Student: A lysine on one of the target's helices lies between two glutamates of the starting antibody Fv. The target is a 4-oxalocrotonate tautomerase-like domain-containing protein from Pseudomonadota.

Target sequence: MPIINISVTGQPEPELSAKVAAKVSDLTQSHLRKDPSVTAVVVSYVDPRHWFAGGKSLASQQASSFWLDIKVVDGTNTKQELGAYIEAIFASFEDILGTVHPESYVLVHEVPAAAYGYGGKTQEFRYISGRLAVT

Starting antibody: VH: QITLKESGPTLVKPTQTLTLTCTFSGFSLSGGAKIVSWIRQPPGKALEWLALILYDDKKENNPSLKSRLTVTKDTSKNQVVLTMTNMDPVDTATYYCARSIFENYLHYWGQGTLVTVSS VL: DIQMTQSPSSLSTSVGDRVTITCRASQGISKELAWYQQKPGKAPKLLIYEASTLKSGVASRFSGSGSGTDFTFTISSLQPEDVATYFCQQAKEIPPTFGQGTKLEIK

Folding the sequences together gives this model.
């Protein structure tokens, strides 16, 4: 049930937001095995004059960048899945945006199930409810 | 709001060089996305893509027009400039600039400017 | 260069009718196809990209389908404001290339 926040250099563009959100949801499903129907994606835009990498603005470097922050329940993904995801996300942003700054980050937050939820229920509650229904 | 507007001469003589300027607002040529293409449309005919320039100054020209085309940008003026050499009456067309947000789709178009090439 | 062939070249039909326009690529382009609308004296307007995805703000009566070499553009119920020329465009490679267009008129 991931929450994904994406920052991209530039200005708001609905078609770009839709392209990025769709691609990221697909990769989150294929690499992390998360259901797209309960994946939330927010896309934000940052003026390159206000985004710095290596102490210089991205505007002065004529570069684009992205920053992806995803939250997942702890213990639901392996190191191999996370590594493949991070690589695939970076490659996809290069395809969509063109050349991106090497200091474009993907951060995976692994969160305790009791501290994370949607629709007013914790992930721990949903896990326990699912196990009770099988017994 | 993203806008693009073409400007330049509406009449040129054969052999002359055409210079068109695309002025835009609501987006920057720095960062992010593929930027500006030039497209033309002869009266009553199909669209023909001419050239593009990316935010990092990478350029591509339509091979069918060879080296007749030069595209440059001026980021400080929010302008892209098309230069087309050795104009001929067959080059009479409406010339458009257009913005791609991603890939090779043309998401936003200028209103176009008709360029007539005649003696 | 990838050549794009549209059919029909012109079409005259009534308000409320279903309109279908086809586009064929000379080689496979996956789903990298766009549809544009151009009204007389105006610039083209992007309606559909990636074969089937509507651009933001485009009416739901417009749709696209297809993959590979054969693509279809549909207006489910023709409206008076839909009088225009419609173009397909391959977006797979440079140079992007366009169909010759389909002129749509109302009887």
């Amino acid at each position: 049930m991931p929450i994904i926040n994406i920052s991209v250099t530039g200005q708001p563009e609905p078609e770009l937001s839709a392209k990025v959100a769709a691609k990221v949801s697909d990769l989150t499903q294929s690499h992390l095995r998360k259901d797209p129907s309960v994946t939330a994606v927010v896309v934000s835009y940052v003026d390159p004059r206000h985004w710095f990498a290596g102490g210089k603005s991205l505007a002065s470097q004529q570069a684009s960048s992205f920053w992806l922050d995803i939250k997942v329940v702890d213990g639901t993904n392996t190191k191999q899945e996370l590594g493949a995801y991070i690589e695939a996300i970076f490659a996809s942003f290069e395809d969509i945006l063109g050349t991106v700054h090497p200091e474009s980050y993907v951060l995976v937050h692994e969160v305790p199930a009791a501290a994370y939820g949607y629709g007013g229920k914790t992930q721990e509650f949903r896990y326990i409810s699912g196990r009770l229904a099988v017994t | 709001q993203i806008t693009l507007k073409e400007s330049g001469p509406t009449l040129v003589k054969p052999t002359q060089t055409l210079t068109l300027t695309c002025t835009f607002s609501g987006f920057s040529l720095s960062g992010g996305a593929k930027i500006v293409s030039w497209i033309r449309q002869p009266p009553g005919k199909a669209l023909e893509w001419l050239a593009l320039i990316l935010y990092d100054d990478k350029k591509e020209n339509n091979p069918s027009l060879k080296s007749r085309l030069t595209v440059t940008k001026d980021t400080s003026k929010n302008q892209v400039v098309l230069t087309m050499t050795n104009m001929d009456p067959v080059d009479t067309a409406t010339y458009y600039c257009a913005r791609s947000i991603f890939e090779n789709y043309l998401h936003y178009w200028g209103q176009g400017t008709l360029v007539t090439v005649s003696s | 260069d990838i050549q794009m062939t549209q059919s029909p070249s012109s079409l005259s039909t009534s308000v409320g009718d279903r309109v279908t326009i086809t586009c064929r690529a000379s080689q496979g382009i996956s789903k990298e196809l766009a549809w544009y609308q151009q009204k007389p004296g105006k610039a083209p307007k992007l309606l559909i990209y990636e074969a089937s995805t509507l651009k933001s703000g485009v009416a739901s009566r417009f749709s696209g389908s297809g993959s590979g070499t054969d693509f279809t553009f549909t207006i489910s119920s023709l409206q008076p404001e839909d009088v225009a020329t419609y173009f397909c465009q391959q977006a797979k490679e440079i140079p992007p290339t366009f169909g010759q267009g389909t002129k749509l008129e109302i009887k």

Tutor: That is target Lys19, salt-bridged to heavy-chain Glu103 and light-chain Glu50. Numbering runs sequentially along each chain, without an antibody scheme. All structures and binding effects here are computed, not measured, and may be mistaken. Each mutant is compared with the parent, the best design so far.

Student: Heavy-chain Phe102 rests against target Glu15, Leu16 and Lys19. How does phenylalanine 102 to tyrosine look for binding?

Tutor: Poor; predicted binding deteriorates sharply, and the mutant cannot be placed reliably. The site may not accommodate an added hydroxyl.

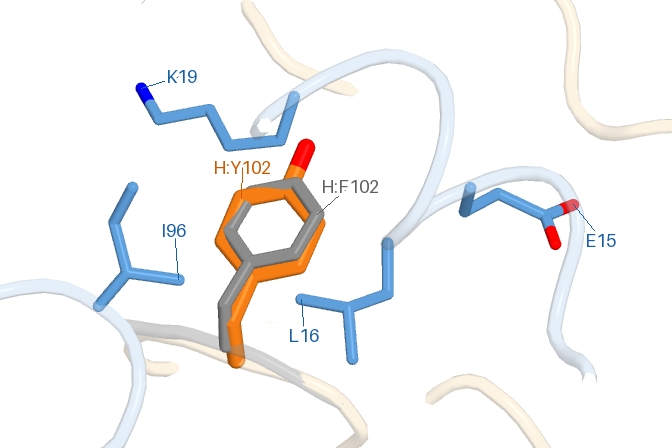
Heavy-chain phenylalanine 102 (gray) to tyrosine (orange), with target Glu15, Leu16, Lys19 and Ile96 (blue). The close-ups each come from a single predicted structure, whose polar contacts are dashed; a bond that most other predictions lack is treated as absent in the text.

Student: True or false: at that same contact, heavy-chain phenylalanine 102 to isoleucine costs binding.

Tutor: True, much predicted binding is lost, with no dependable pose. Hydrophobicity alone seems insufficient; the ring's reach and shape probably matter.

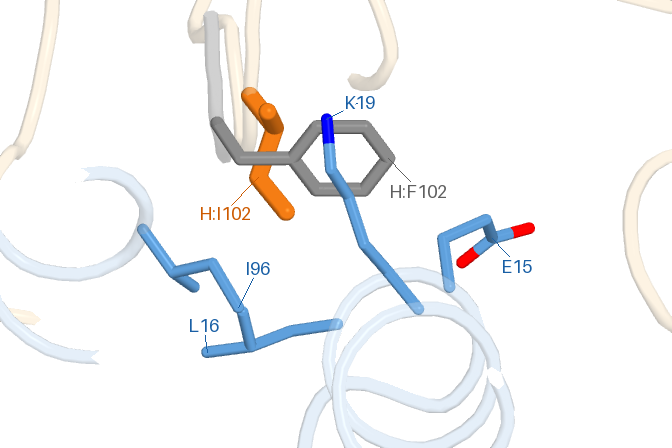
Heavy-chain phenylalanine 102 to isoleucine, with target Glu15, Leu16, Lys19 and Ile96.

Student: Heavy-chain Glu103 pairs with target Lys19 but sits near target Asp95. Does glutamate 103 to tryptophan make a stronger or weaker binder?

Tutor: Stronger, as modelled, and it becomes the parent. Trp103 lies against both residues and hydrogen-bonds to Asp95, including its backbone. Heavy-chain Lys58 and Lys73 gain hydrogen bonds to target Thr99 and Gln62, respectively. Added contact and relief from charge repulsion may outweigh the lost salt bridge.

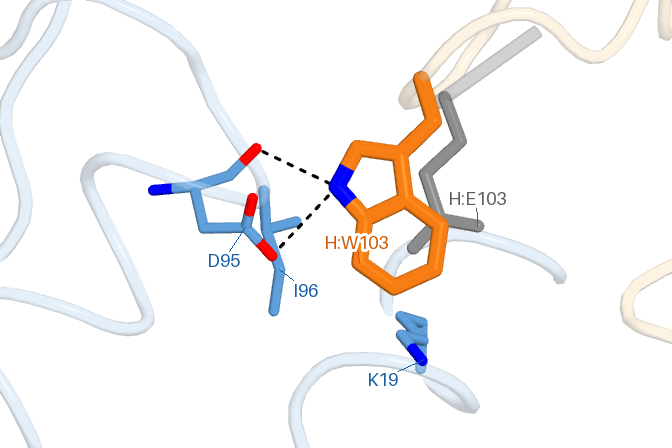
Heavy-chain glutamate 103 to tryptophan, with target Lys19, Asp95 and Ile96.

Student: Alongside that tryptophan's contacts, heavy-chain Tyr55 touches target Gln62 and Ala63, and heavy-chain His107 touches target Glu15. How do tyrosine 55 to threonine, tryptophan 103 to glutamine and histidine 107 to aspartate look together?

Tutor: Poor; predicted binding falls steeply, and the pose is uncertain. Three rings disappear and an acid may approach Glu15, but no mutation can be blamed individually.

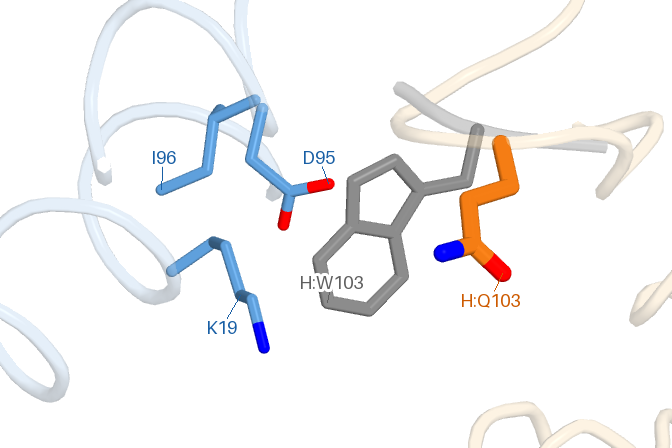
Heavy-chain tryptophan 103 to glutamine, overlaid on the parent's pose, with target Lys19, Asp95 and Ile96.

Student: Heavy-chain Gly31 grazes target Pro48, heavy-chain Tyr55 sits as before, and light-chain Lys55 touches target Glu15. True or false: combining glycine 31 to alanine, tyrosine 55 to histidine and lysine 55 to arginine costs binding.

Tutor: False; it gains predicted binding, and all three carry forward. Ala31 meets target Gln11. His55 lies against target Ala63 and Ser64, hydrogen-bonding to Ser64 and Thr99. Arg55 adds a salt bridge to Glu15. These polar contacts may help, though the credit cannot be divided.

Other heavy-chain contacts shift: Leu54 reaches target Gly98, Ile101 trades target Glu13 for Glu15, Phe102 trades target Glu15 for Ile96, and Lys58 releases target Thr99.

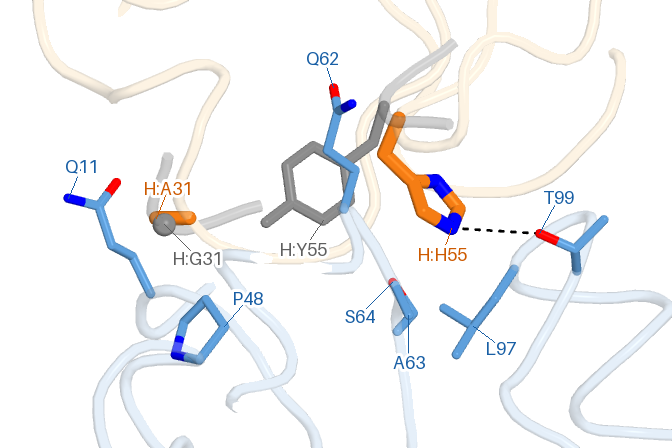
Heavy-chain tyrosine 55 to histidine and glycine 31 to alanine, with target Gln11, Pro48, Gln62, Ala63, Ser64 and Thr99.

Student: Heavy-chain Ile101 now leans on target Glu15 and Leu16. Is the binder stronger or weaker with isoleucine 101 to glutamate?

Tutor: Far weaker, by prediction, and without a trustworthy pose. A carboxylate probably suits neither the target's acid nor its leucine.

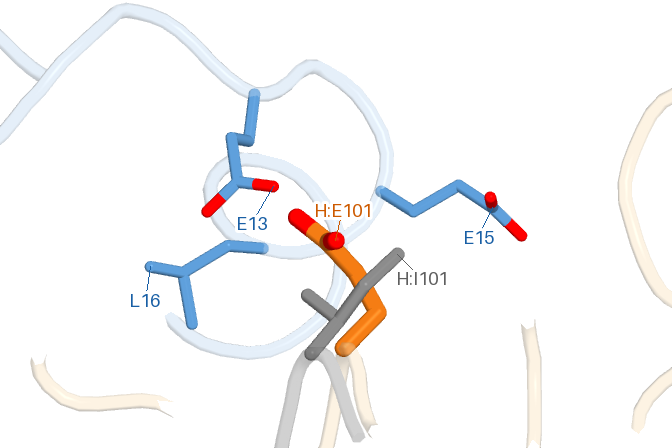
Heavy-chain isoleucine 101 to glutamate, overlaid on the parent's pose, with target Glu13, Glu15 and Leu16.

Student: How does heavy-chain isoleucine 101 to glutamine look against those same neighbours?

Tutor: Poor; expected binding drops sharply, and placement is again unreliable. Glutamine is neutral, so lost hydrophobic contact may explain both results better than charge alone.

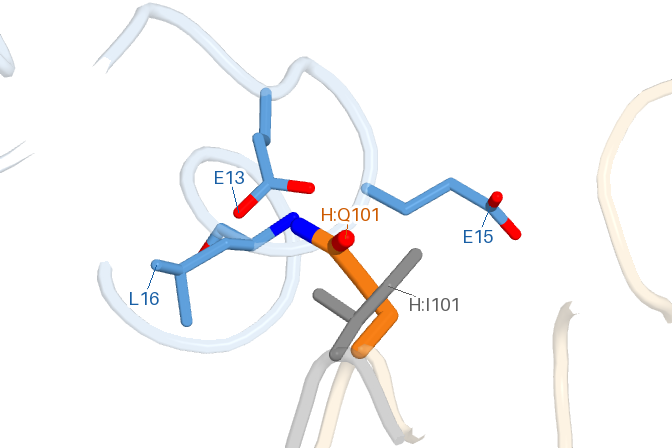
Heavy-chain isoleucine 101 to glutamine, overlaid on the parent's pose, with target Glu13, Glu15 and Leu16.

Student: Heavy-chain Phe102 currently contacts target Lys19 and Ile96. True or false: phenylalanine 102 to lysine costs binding.

Tutor: True, the predicted loss is large, with no settled pose. Replacing a nonpolar ring with a positive charge beside Lys19 is a plausible cause.

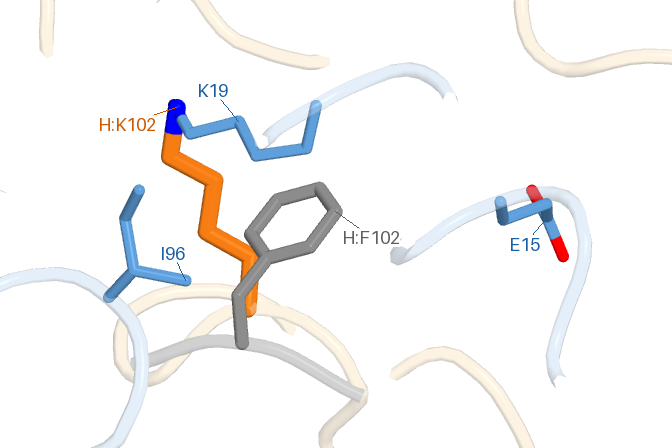
Heavy-chain phenylalanine 102 to lysine, overlaid on the parent's pose, with target Glu15, Lys19 and Ile96.

Student: Back beside target Glu15 and Leu16, does heavy-chain isoleucine 101 to alanine give a stronger or weaker binder?

Tutor: Much weaker, as computed, with the pose unresolved. Alanine is nonpolar but probably too short to reach Leu16.

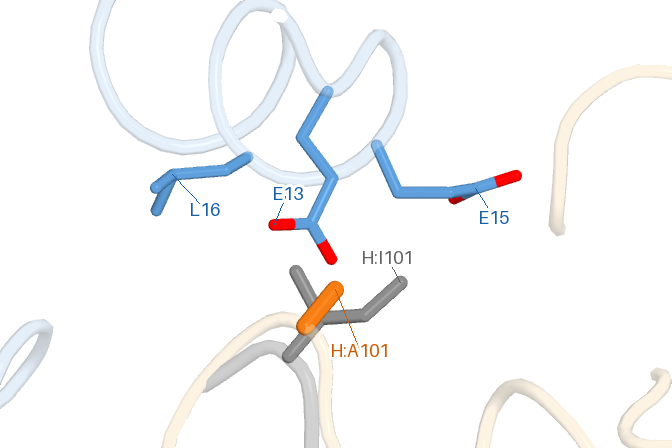
Heavy-chain isoleucine 101 to alanine, with target Glu13, Glu15 and Leu16.

Student: In this parent, heavy-chain Trp103 touches target Gly98 and shares a backbone hydrogen bond with target Ile96. How does tryptophan 103 to glutamate look?

Tutor: Promising: predicted binding improves, giving a new parent. Glu103 keeps the backbone bond and regains its salt bridge with target Lys19. This reverses the earlier preference, perhaps because the intervening mutations leave tryptophan without its contacts to target Lys19 and Asp95. A residue's value can depend on its surroundings.

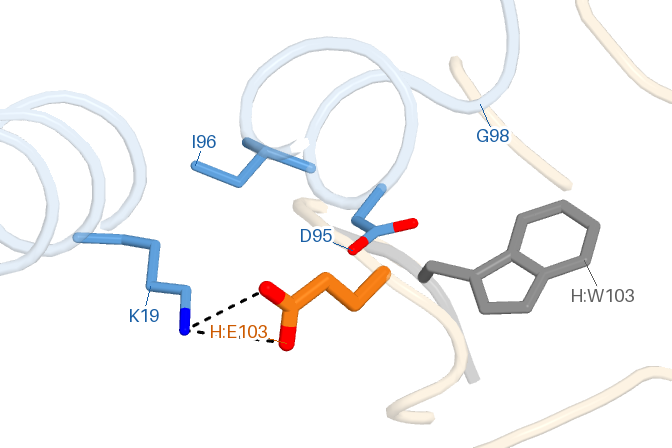
Heavy-chain tryptophan 103 to glutamate, with target Lys19, Asp95, Ile96 and Gly98.

Student: Heavy-chain Phe102 now nestles among target Leu16, Lys19 and Ile96. True or false: phenylalanine 102 to tyrosine costs binding in this setting.

Tutor: True, predicted binding falls greatly. Tyrosine touches the same residues, but hydrogen bonds vanish between heavy-chain Asp56 and target Thr99, and between the backbones of heavy-chain Glu103 and target Ile96. Accommodating the hydroxyl may disturb the wider interface.

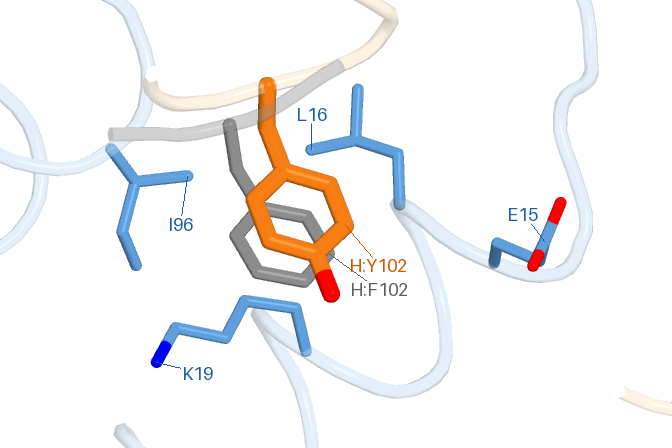
Heavy-chain phenylalanine 102 to tyrosine, with target Glu15, Leu16, Lys19 and Ile96.

Student: Heavy-chain Lys34 lies against target Ile96 and Leu97. With lysine 34 to isoleucine, would you call the binder stronger or weaker?

Tutor: Stronger, by prediction, so it becomes the parent. Ile34 makes no lasting target contact, but heavy-chain Ile35 now meets Leu97. Removing a charge from this hydrophobic patch may let the neighbouring residue settle in.

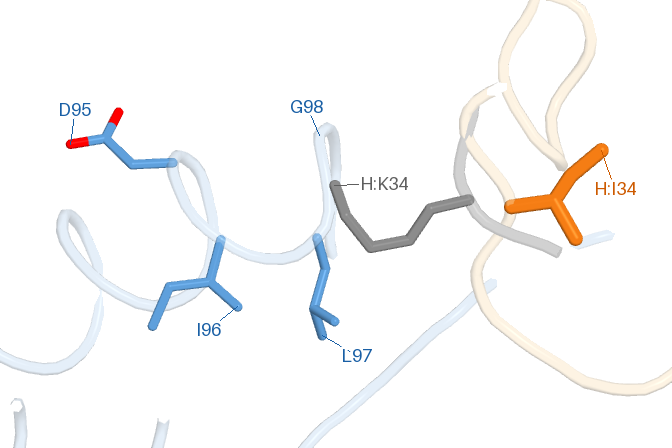
Heavy-chain lysine 34 to isoleucine, with target Asp95, Ile96, Leu97 and Gly98.

Student: Heavy-chain Asp56 hydrogen-bonds to target Thr99. How does aspartate 56 to asparagine look?

Tutor: Unremarkable, with predicted binding about unchanged, so the parent stays. Asn56 touches Thr99 and forms a backbone hydrogen bond with target Gln62, while heavy-chain His55 exchanges a hydrogen bond to Thr99 for simple contact. Gains and losses seem to cancel.

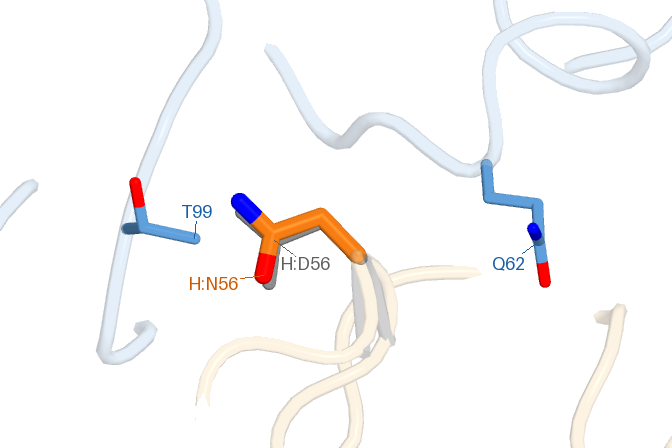
Heavy-chain aspartate 56 to asparagine, with target Gln62 and Thr99.

Student: True or false: at that same hydrogen bond, heavy-chain aspartate 56 to histidine costs binding.

Tutor: True, modelled binding declines. His56 only brushes target Gln62. Heavy-chain Ile35 leaves target Leu97, heavy-chain Leu54 leaves target Gly98, and heavy-chain His55 loses its bond to the target Thr99 backbone. The bulkier ring may displace these loops.

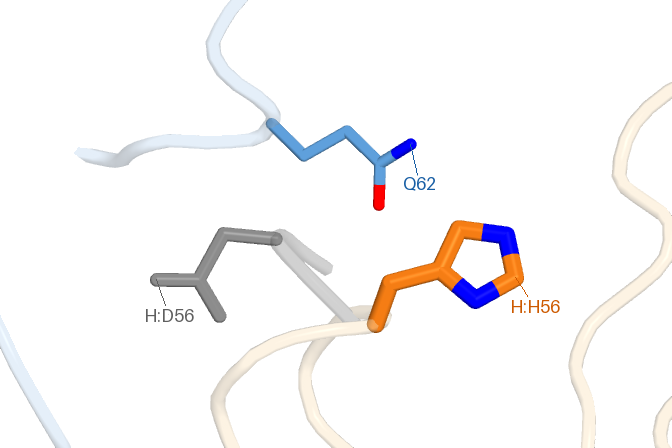
Heavy-chain aspartate 56 to histidine, with target Gln62 and the parent overlaid on the mutant's pose.

Student: Heavy-chain Ser30 scarcely reaches target Pro48. Does serine 30 to arginine make binding stronger or weaker?

Tutor: Neither; predicted binding is comparable, and the parent stays. Arginine also just skims Pro48, suggesting a peripheral position.

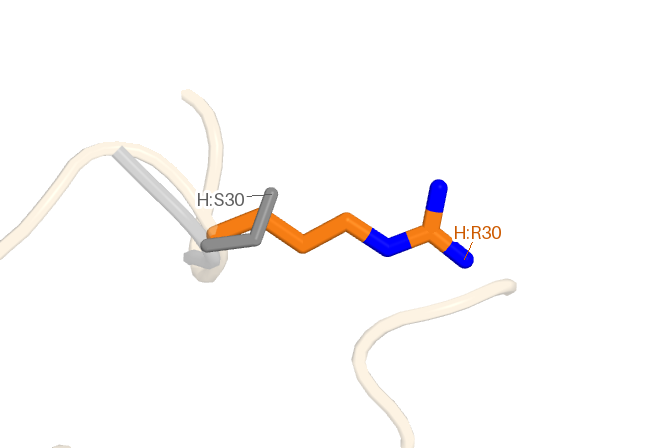
Heavy-chain serine 30 to arginine, with no target residue close enough to draw.

Student: Heavy-chain Ala33 touches target Leu97, heavy-chain His55 engages target Ala63, Ser64 and Thr99, and heavy-chain Phe102 meets target Leu16, Lys19 and Ile96. How do alanine 33 to lysine, histidine 55 to tyrosine and phenylalanine 102 to isoleucine look together?

Tutor: Poor; predicted binding deteriorates severely, leaving no reliable pose. Ile102 is a suspect, given its solo result in the starting antibody, but the others may contribute.

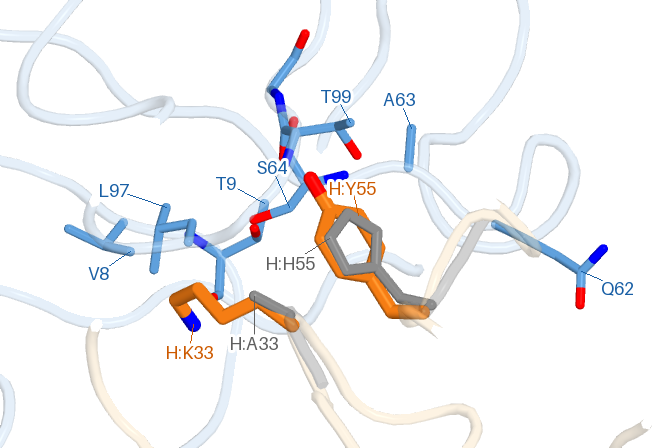
Heavy-chain histidine 55 to tyrosine and alanine 33 to lysine, overlaid on the parent's pose, with target residues including Ala63, Ser64, Leu97 and Thr99.

Student: Which design ranks highest overall?

Tutor: The current parent, predicted to bind far better than the start, with a confidently modelled interface. It carries heavy-chain Ala31, Ile34 and His55 and light-chain Arg55, with heavy-chain position 103 back at glutamate.

Its sequence: VH: QITLKESGPTLVKPTQTLTLTCTFSGFSLSAGAIIVSWIRQPPGKALEWLALILHDDKKENNPSLKSRLTVTKDTSKNQVVLTMTNMDPVDTATYYCARSIFENYLHYWGQGTLVTVSS VL: DIQMTQSPSSLSTSVGDRVTITCRASQGISKELAWYQQKPGKAPKLLIYEASTLRSGVASRFSGSGSGTDFTFTISSLQPEDVATYFCQQAKEIPPTFGQGTKLEIK

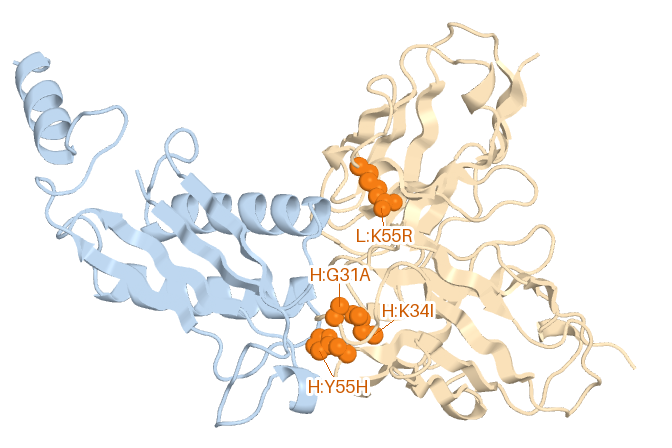
The final complex, with the target pale blue, the antibody pale orange and side chains differing from the start as orange spheres.

Student: What does this target want from a binder?

Tutor: The predictions favor closely fitted hydrophobic residues in the third heavy-chain binding loop: Ile101 against target Glu15 and Leu16, and Phe102 among target Leu16, Lys19 and Ile96. Complementary charges surround them. Heavy-chain Arg99 pairs with target Glu13, light-chain Arg55 with target Glu15, and light-chain Glu50 and heavy-chain Glu103 with target Lys19, although the preference at 103 depends on context.

They also favor nonpolar heavy-chain Ala33, Ile35 and Leu54 along target Leu97 and Gly98, with heavy-chain His55 and Asp56 hydrogen-bonding to target Thr99; asparagine serves comparably at 56. On the heavy chain, they argue against lysine at 34, histidine at 56, small or polar residues at 101, and replacing Phe102, even with tyrosine.